Side-chain substitutions in a nanobody modelled against a DUF6894 protein

The target is a DUF6894 domain-containing protein from Mesorhizobium alhagi.

Target sequence: MGQRRFGAMAKYYFDVRDNDVVYPDEDGMEQSSLANVRAEAIQTLAEYVRSTLRDETRHTLRVDVHDEDSRPVLHAVMVFEVEISGPAASGYSQ

Starting nanobody, numbered sequentially rather than by an antibody scheme: QVQLVESGGGLVQAGGSLRLSCAASGSVSGIFLEGWYRQAPGKQRELVAAINLRGDIDYADSVKGRFTLSRDNAKNTVYLQMNSLKPEDTAVYYCNVRKRRDYWGQGTQVTVSS

Co-folded model of the target and the binder:
């Protein structure tokens, strides 16, 4: 039975999917715990939205995290949509 | 980690031009946003120009029509062409890359004399 170093860093890859478009993470990032991996996945989605989305189209966003052996670790999903309300949204503009 | 190397700053007379470069290295796949911010003494850092992963480019109103952001994907380098420079453009210009966090260059000084 092998010894594992407590708090050891491991490398994880954070692939982003925006609807049908996939942005692979070819570099990865070292993390010391699963909690940190989860926080990084959440950060990835939040930063993607803030940096990239400019339209009112519905986006189903997903980050898939895998390790160096390509084994799945976790994923996170977010639906993003901007909806305009009121008279302008009822389809007639003056 | 992402390392950023800025170049191209300097002293120029009003009406002149400069071209800033920012070369990114390290973990450069899947960059969400990249571009330039600037900070004049006693002021907050402000966006100058940025391009996102989808190719949308945002410019500060004060630089529209005078500055042009471009990207060479093969070199992982963004350029800021600054034309018709004004004394008000005097600032430290910072390269910024956002992947999951912001990474910043050390800054390059641009000084526009009247």
């Amino acid at each position: 039975m092998g010894q594992r170093r407590f708090g050891a860093m491991a490398k994880y890859y954070f692939d982003v999917r925006d609807n049908d478009v996939v942005y692979p993470d070819e570099d990865g990032m070292e993390q010391s715990s699963l909690a940190n991996v989860r926080a990084e996945a959440i950060q990835t989605l939040a930063e993607y939205v803030r940096s990239t989305l400019r339209d009112e189209t519905r986006h189903t966003l997903r980050v898939d995290v895998h390790d160096e052996d390509s084994r799945p670790v976790l994923h996170a999903v977010m639906v993003f949509e901007v909806e305009i309300s009121g008279p302008a949204a009822s389809g007639y503009s003056q | 980690q992402v390392q950023l190397v800025e170049s191209g700053g300097g002293l120029v007379q009003a009406g002149g031009s400069l071209r800033l470069s920012c070369a990114a290295s390290g973990s450069v796949s899947g960059i969400f946003l990249e571009g330039w911010y600037r900070q004049a003494p006693g002021k907050q850092r402000e966006l100058v120009a940025a391009i996102n992963l989808r190719g949308d480019i945002d410019y500060a109103d004060s630089v529209k029509g005078r500055f042009t952001l471009s990207r060479d994907n093969a070199k992982n380098t963004v350029y800021l062409q600054m034309n018709s420079l004004k004394p008000e453009d005097t600032a430290v210009y910072y390269c910024n890359v956002r992947k999951r966090r912001d990474y910043w260059g050390q800054g390059t000084q641009v000084t526009v004399s009247s």

All structures and effects described here are computational predictions, and no binding has been measured.

The first candidate, Leu33Glu in the binder's CDR1, is expected to make little difference. Glutamate keeps the leucine's contact with target Ser51 and adds a salt bridge to target Arg54. The new charge pair may only repay the cost of shedding water, and the starting design remains the incumbent.

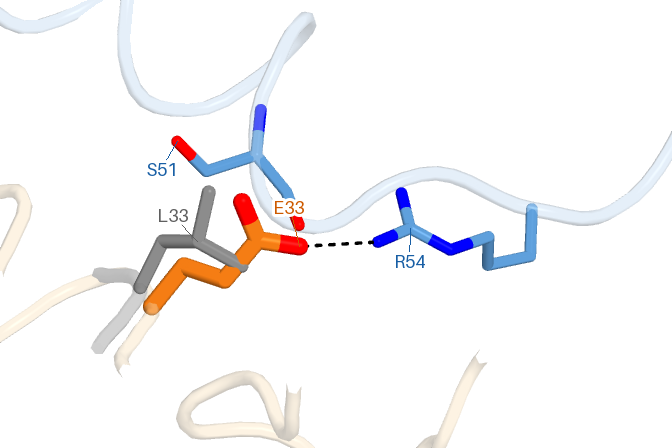
Leu33Glu with target Ser51 and Arg54; in the close-ups the old side chain is gray, the new one orange and target residues blue. These views use one predicted model apiece and draw its polar contacts as dashes; the text goes by what most predictions agree on, which may be fewer bonds.

Val28Thr, also in CDR1, is expected neither to help nor to hurt, and is set aside. Both residues hydrogen-bond to target Asp27 through their backbone, which probably explains the tolerance. Elsewhere, binder Arg100 loses its salt bridge to target Asp25 without evident cost.

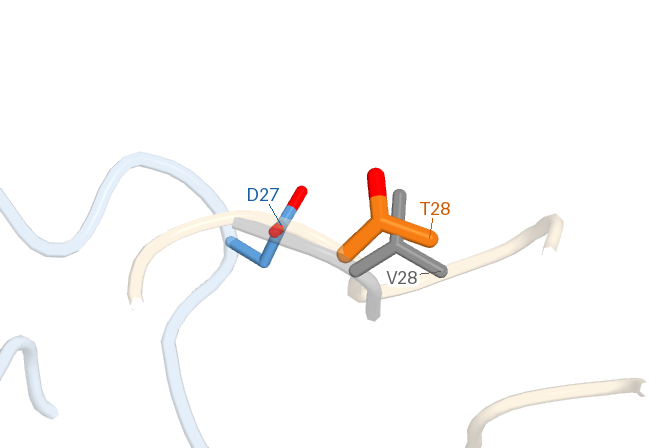
Val28Thr with target Asp27.

Ser27Asp is expected to hurt severely. The CDR1 serine rests against target Asp27, whereas the candidate cannot be placed reliably on the target. Repulsion is a likely cause, since the new carboxylate would face the target's acidic loop of Asp25, Glu26 and Asp27.

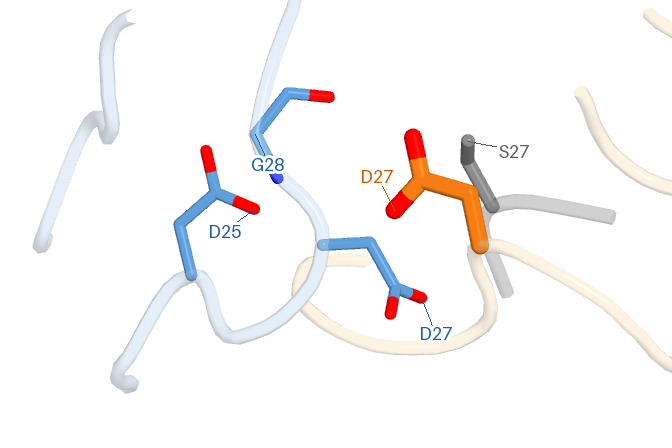
Ser27Asp with target Asp25, Asp27 and Gly28.

Gly26Trp + Ser27Gly + Asn52Tyr + Asp56Tyr is also expected to hurt greatly, and yields no dependable model of the complex. In the incumbent, CDR2 Asn52 hydrogen-bonds to the backbone of target Ser51 and Thr52, while binder Gly26 and Asp56 make little contact. The new rings may crowd the interface, but no single substitution can be blamed.

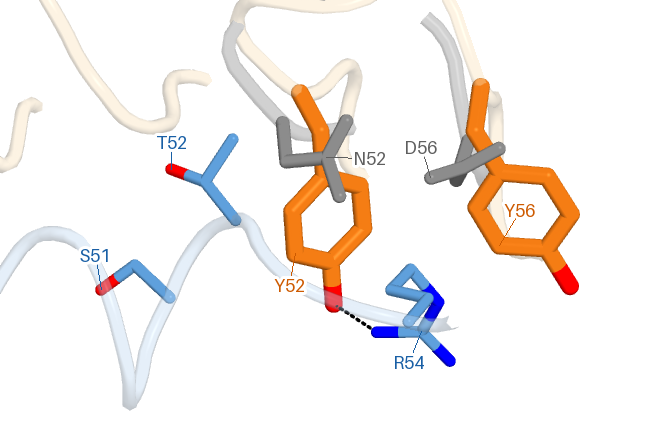
Asn52Tyr + Asp56Tyr with target Ser51, Thr52 and Arg54.

For Arg54His + Asp56Asn + Arg98Gln, a large loss is expected, again with the binding mode unresolved. The candidate removes CDR2 Arg54, which forms salt bridges with target Asp18 and Asp55, and CDR3 Arg98, which pairs with target Glu47. Giving up both positive charges against acidic partners plausibly contributes.

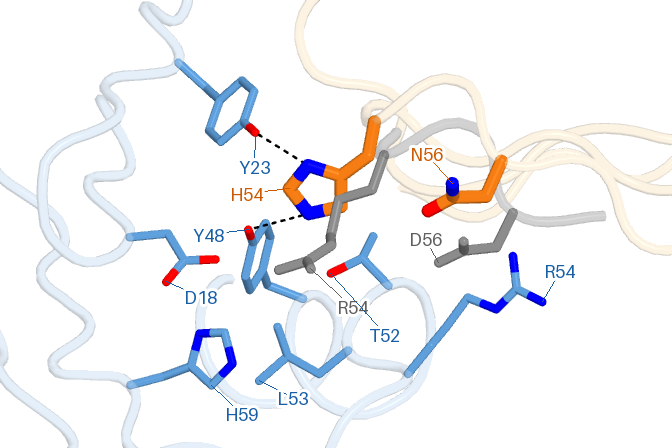
Arg54His + Asp56Asn with target residues including Asp18, Tyr48, Thr52 and Arg54.

Leu53Ile in CDR2 is expected to help, and becomes the incumbent. Leucine lies against target Tyr23 and Tyr48, while isoleucine retains only Tyr23. The contacts do not explain the gain, although a β-branched side chain might favor a suitable loop shape.

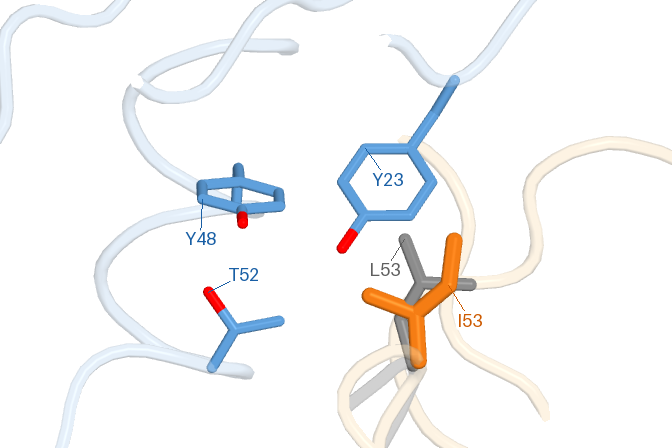
Leu53Ile with target Tyr23, Tyr48 and Thr52.

Arg54Trp is expected to hurt badly. In this incumbent the binder's arginine leans on target Thr52 and pairs with target Asp55, and with tryptophan the complex becomes uncertain. A rigid, neutral ring appears to be a poor replacement for a flexible, positive side chain here.

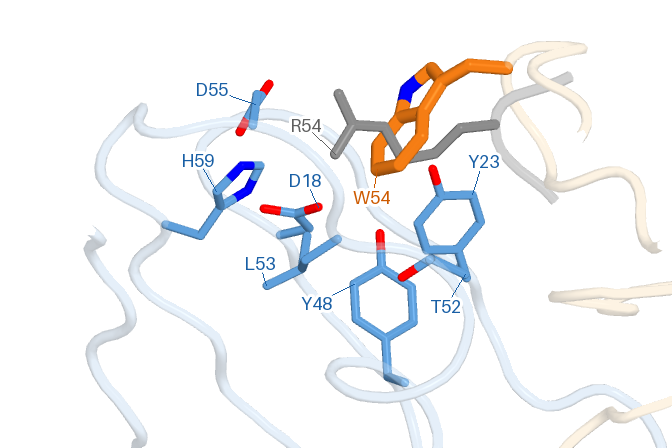
Arg54Trp with target residues including Asp18, Thr52 and Asp55.

Val28Thr + Gly30Leu + Leu33Arg + Asn52Asp is expected to help, and all four substitutions are carried forward. In CDR1, Leu30 reaches target Tyr23, Pro24 and Asp25, where glycine had no consistent contact, and Thr28 keeps the backbone bond to target Asp27. Binder Arg33 meets target Ser51, though it brings a like charge near target Arg54. Binder Asp52 stays against target Thr52 but loses the hydrogen bond to the Ser51 backbone. The surface newly covered by leucine is an attractive explanation, but its effect is not isolated.

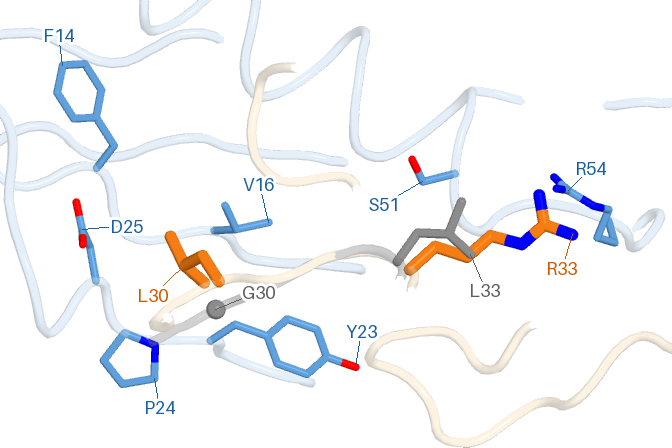
Gly30Leu + Leu33Arg with target residues including Tyr23, Pro24, Asp25, Ser51 and Arg54.

Leu30Phe + Arg33Tyr + Lys99Asn is expected to hurt. Binder Phe30 extends to target Val16 and gains a backbone bond to target Asp27, while binder Tyr33 keeps the Ser51 contact without the charge. However, binder Phe32 loses target Val16, binder Ser29 loses target Glu26, and CDR3 Asn99 gives up the lysine's salt bridge to target Asp27. The larger ring at position 30 may gain its contacts at its neighbors' expense.

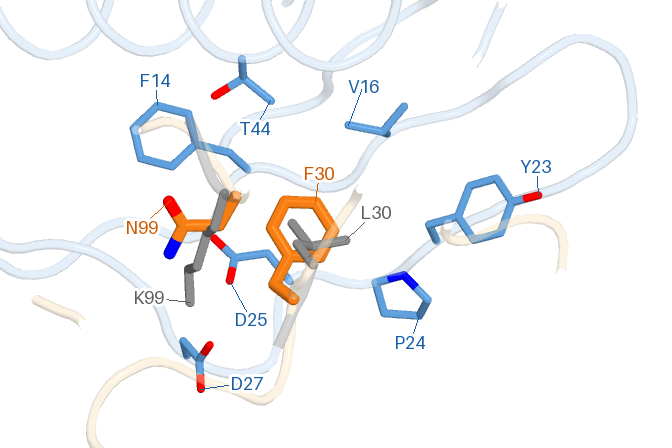
Leu30Phe + Lys99Asn with target residues including Val16, Tyr23, Pro24, Asp25 and Asp27.

No appreciable change is expected from Ile53Arg, so isoleucine stays. The arginine hydrogen-bonds to target Tyr23 and Thr52, and its backbone bonds to that of target Ser51. The nanobody shifts, gaining hydrogen bonds from its Gln1 and Ser27 to target Asp27 but losing those from Thr28 to target Asp27 and from Ser29 to target Glu26. Gains and losses seem to cancel.

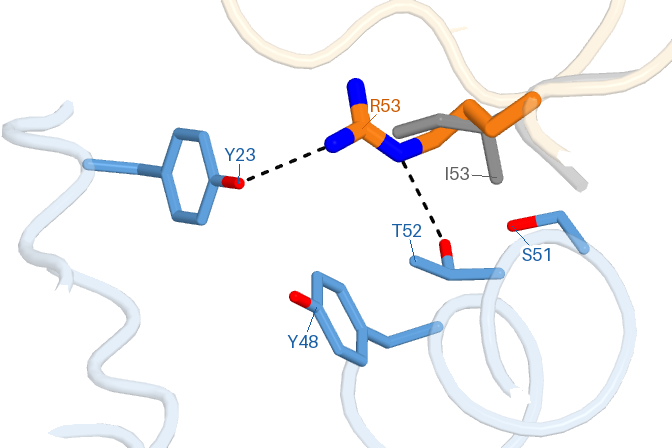
Ile53Arg, with the old binder laid onto the new pose, and target Tyr23, Tyr48, Ser51 and Thr52.

Phe32Tyr + Arg54Asp + Arg100Glu is expected to hurt heavily, and no trustworthy binding mode emerges. Binder Phe32 had lain against target Val16 and the helix bearing Thr44, Glu47 and Tyr48. Binder Arg54 had paired with target Asp55, and CDR3 Arg100 with target Asp25 and Glu40. Reversing these charges would turn attraction into repulsion, though the tyrosine may share responsibility.

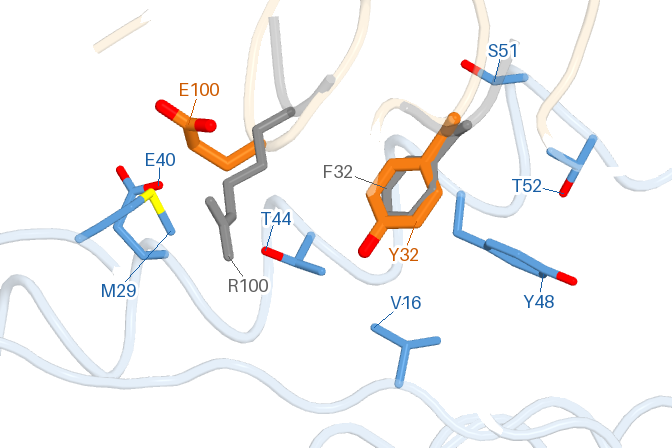
Phe32Tyr + Arg100Glu with target residues including Val16, Met29, Glu40, Thr44 and Tyr48.

With Arg33His + Arg101Gln + Asp102Gly, the expected effect is to hurt. Binder His33 still meets target Ser51 and eases the like-charge approach to target Arg54. In CDR3, however, the salt bridges from Arg101 to target Glu40 and from Asp102 to target Arg50 disappear, and neither replacement engages the target consistently. These losses may outweigh the relief.

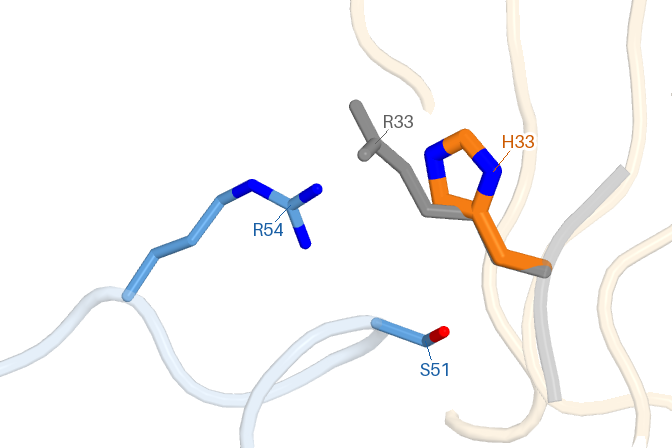
Arg33His with target Ser51 and Arg54.

Phe32Tyr alone is expected to hurt sharply. The ring keeps target Glu47 and Tyr48 but loses Val16 and Thr44. Because only a hydroxyl is added, the site probably has little room for a polar group at the ring's tip. This substitution could by itself account for much of the earlier loss with Phe32Tyr + Arg54Asp + Arg100Glu.

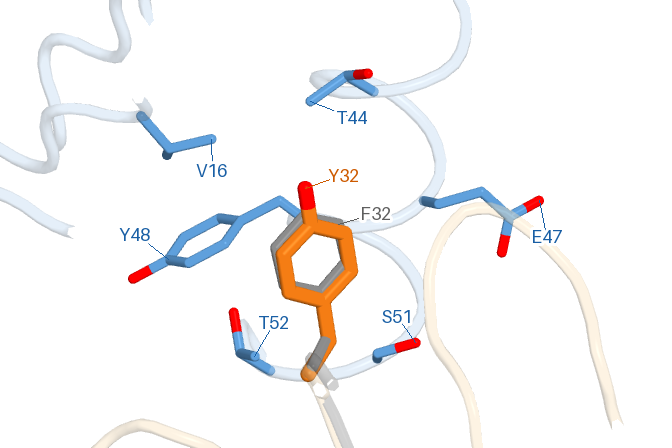
Phe32Tyr with target residues including Val16, Thr44, Glu47 and Tyr48.

Ser27His + Arg54Lys + Lys99Gly is expected to help, and replaces the incumbent. Binder His27 rests against target Asp27 as serine did. Binder Lys54 stays positive, keeps the hydrogen bond to the target's Thr52 backbone and now lies against that residue, but lacks the salt bridge to target Asp55. Binder Gly99 forfeits the bridge to target Asp27, and the pairing of binder Asp102 with target Arg50 also lapses, as does the contact of binder Phe32 with target Thr44. The contacts leave the gain largely unexplained, but indicate that these interactions are dispensable here.

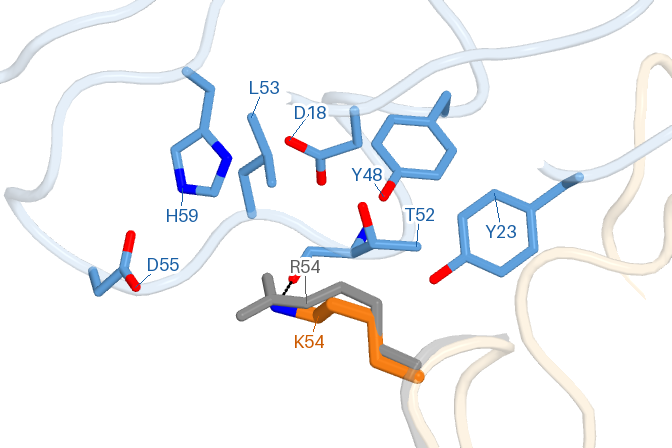
Arg54Lys with target residues including Asp18, Thr52 and Asp55.

A large setback is expected from Ser29Asn + Leu30Asn + Phe32Leu + Asp102Val. Binder Asn29 holds on to target Asp27 but loses Glu26. Binder Asn30 trades the leucine's contacts with target Val16 and Tyr23 for a hydrogen bond to Asp25, and binder Leu32 also fails to reach Val16. Binder Val102 makes no steady contact, and Arg100 separates from target Glu40. Uncovering the target's nonpolar patch is one plausible cause.

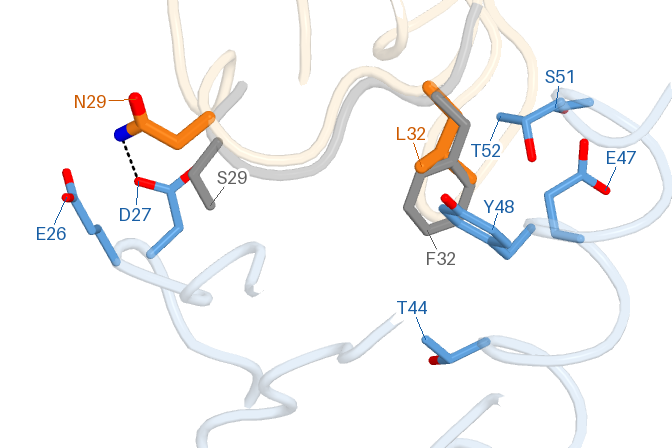
Ser29Asn + Phe32Leu with target residues including Glu26, Asp27, Glu47, Tyr48 and Ser51.

Leu30Glu + Arg33Trp + Gly99Phe + Arg100Lys is expected to hurt greatly. Binder Glu30 hydrogen-bonds to the backbone of target Val16 but places a negative charge near target Asp15 and Asp25. Binder Lys100 touches target Phe14 and Met29 yet forms neither of the arginine's salt bridges, to Asp25 and Glu40. The binder's new rings add little, with Trp33 still at target Ser51 and Phe99 only grazing target Glu47. Poorer charge matching probably contributes.

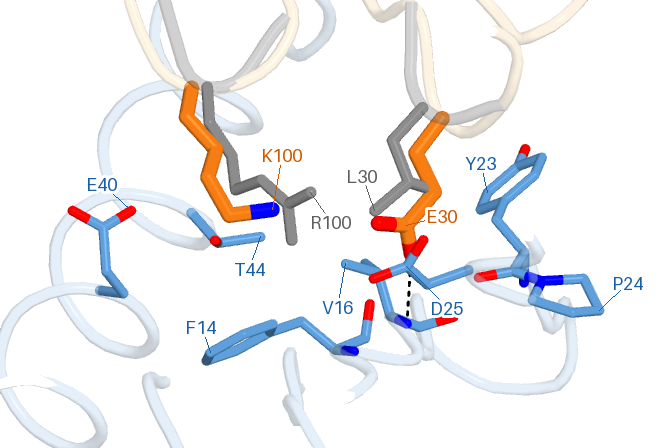
Leu30Glu + Arg100Lys with target residues including Phe14, Val16, Tyr23, Asp25 and Glu40.

Gly26Trp + Ser29Trp + Arg33Lys + Arg100Lys is likewise expected to hurt severely. In the binder, Trp26 finds no steady partner, Trp29 loses target Glu26, and His27 and Thr28 let go of target Asp27, while Lys33 behaves much like arginine. Binder Lys100 keeps the salt bridge to target Asp25 but not to Glu40. Either a disturbed CDR1 or the shorter side chain at position 100 could be responsible.

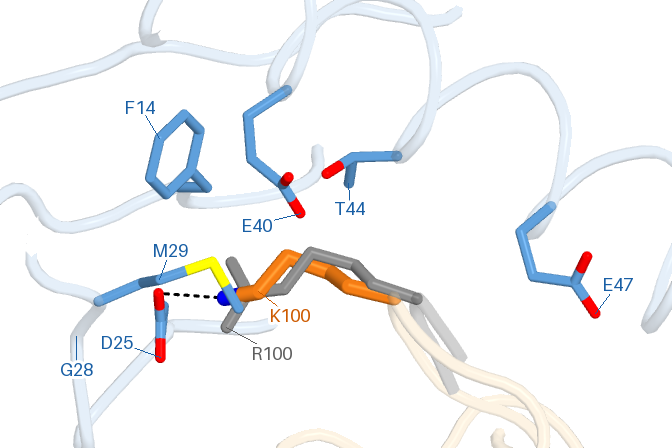
Arg100Lys with target residues including Phe14, Asp25, Met29, Glu40 and Thr44.

The best design overall carries Ser27His + Val28Thr + Gly30Leu + Leu33Arg + Asn52Asp + Leu53Ile + Arg54Lys + Lys99Gly. Its interface is modelled with confidence, and it is expected to be a large improvement on the starting nanobody.

Final sequence: QVQLVESGGGLVQAGGSLRLSCAASGHTSLIFREGWYRQAPGKQRELVAAIDIKGDIDYADSVKGRFTLSRDNAKNTVYLQMNSLKPEDTAVYYCNVRGRRDYWGQGTQVTVSS

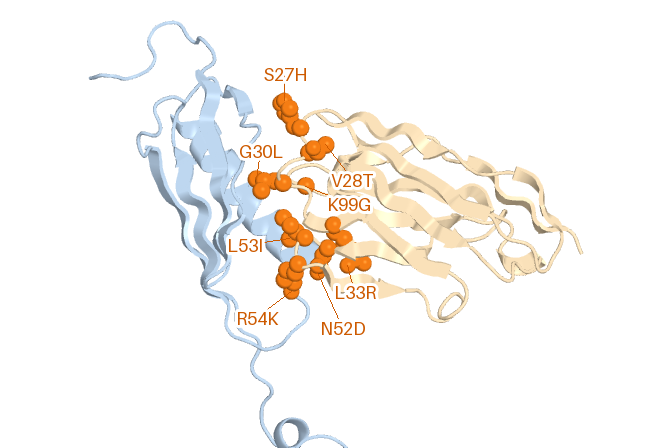
The whole final complex, with the target pale blue, the binder pale orange and side chains that differ from the start as orange spheres.

The predictions favor a binder whose CDR1 follows the target's acidic loop and covers the adjacent nonpolar patch. Binder positions 28 and 29 supply backbone hydrogen bonds to target Asp27, with Ser29 also reaching Glu26, and serine or histidine suits position 27. Leucine at 30 and phenylalanine at 32 together cover target Val16, Tyr23 and Tyr48. In CDR2, isoleucine at 53 is preferred to leucine, with arginine doing about as well, and position 54 appears to need a flexible positive side chain near target Thr52. In CDR3, the favored designs retain Arg98 near target Arg50, Arg100 between target Asp25 and Glu40, and Arg101 at Glu40, although the evidence for these comes only from combined substitutions.

The clearest substitutions to avoid are aspartate at binder position 27, tyrosine at 32 and tryptophan at 54. Acidic residues at 30, 54 or 100, lysine at 100 and tryptophan at 26 or 29 also look unfavorable, with less certainty because none is tested alone. An added salt bridge or hydrogen bond does not by itself improve the predicted binding.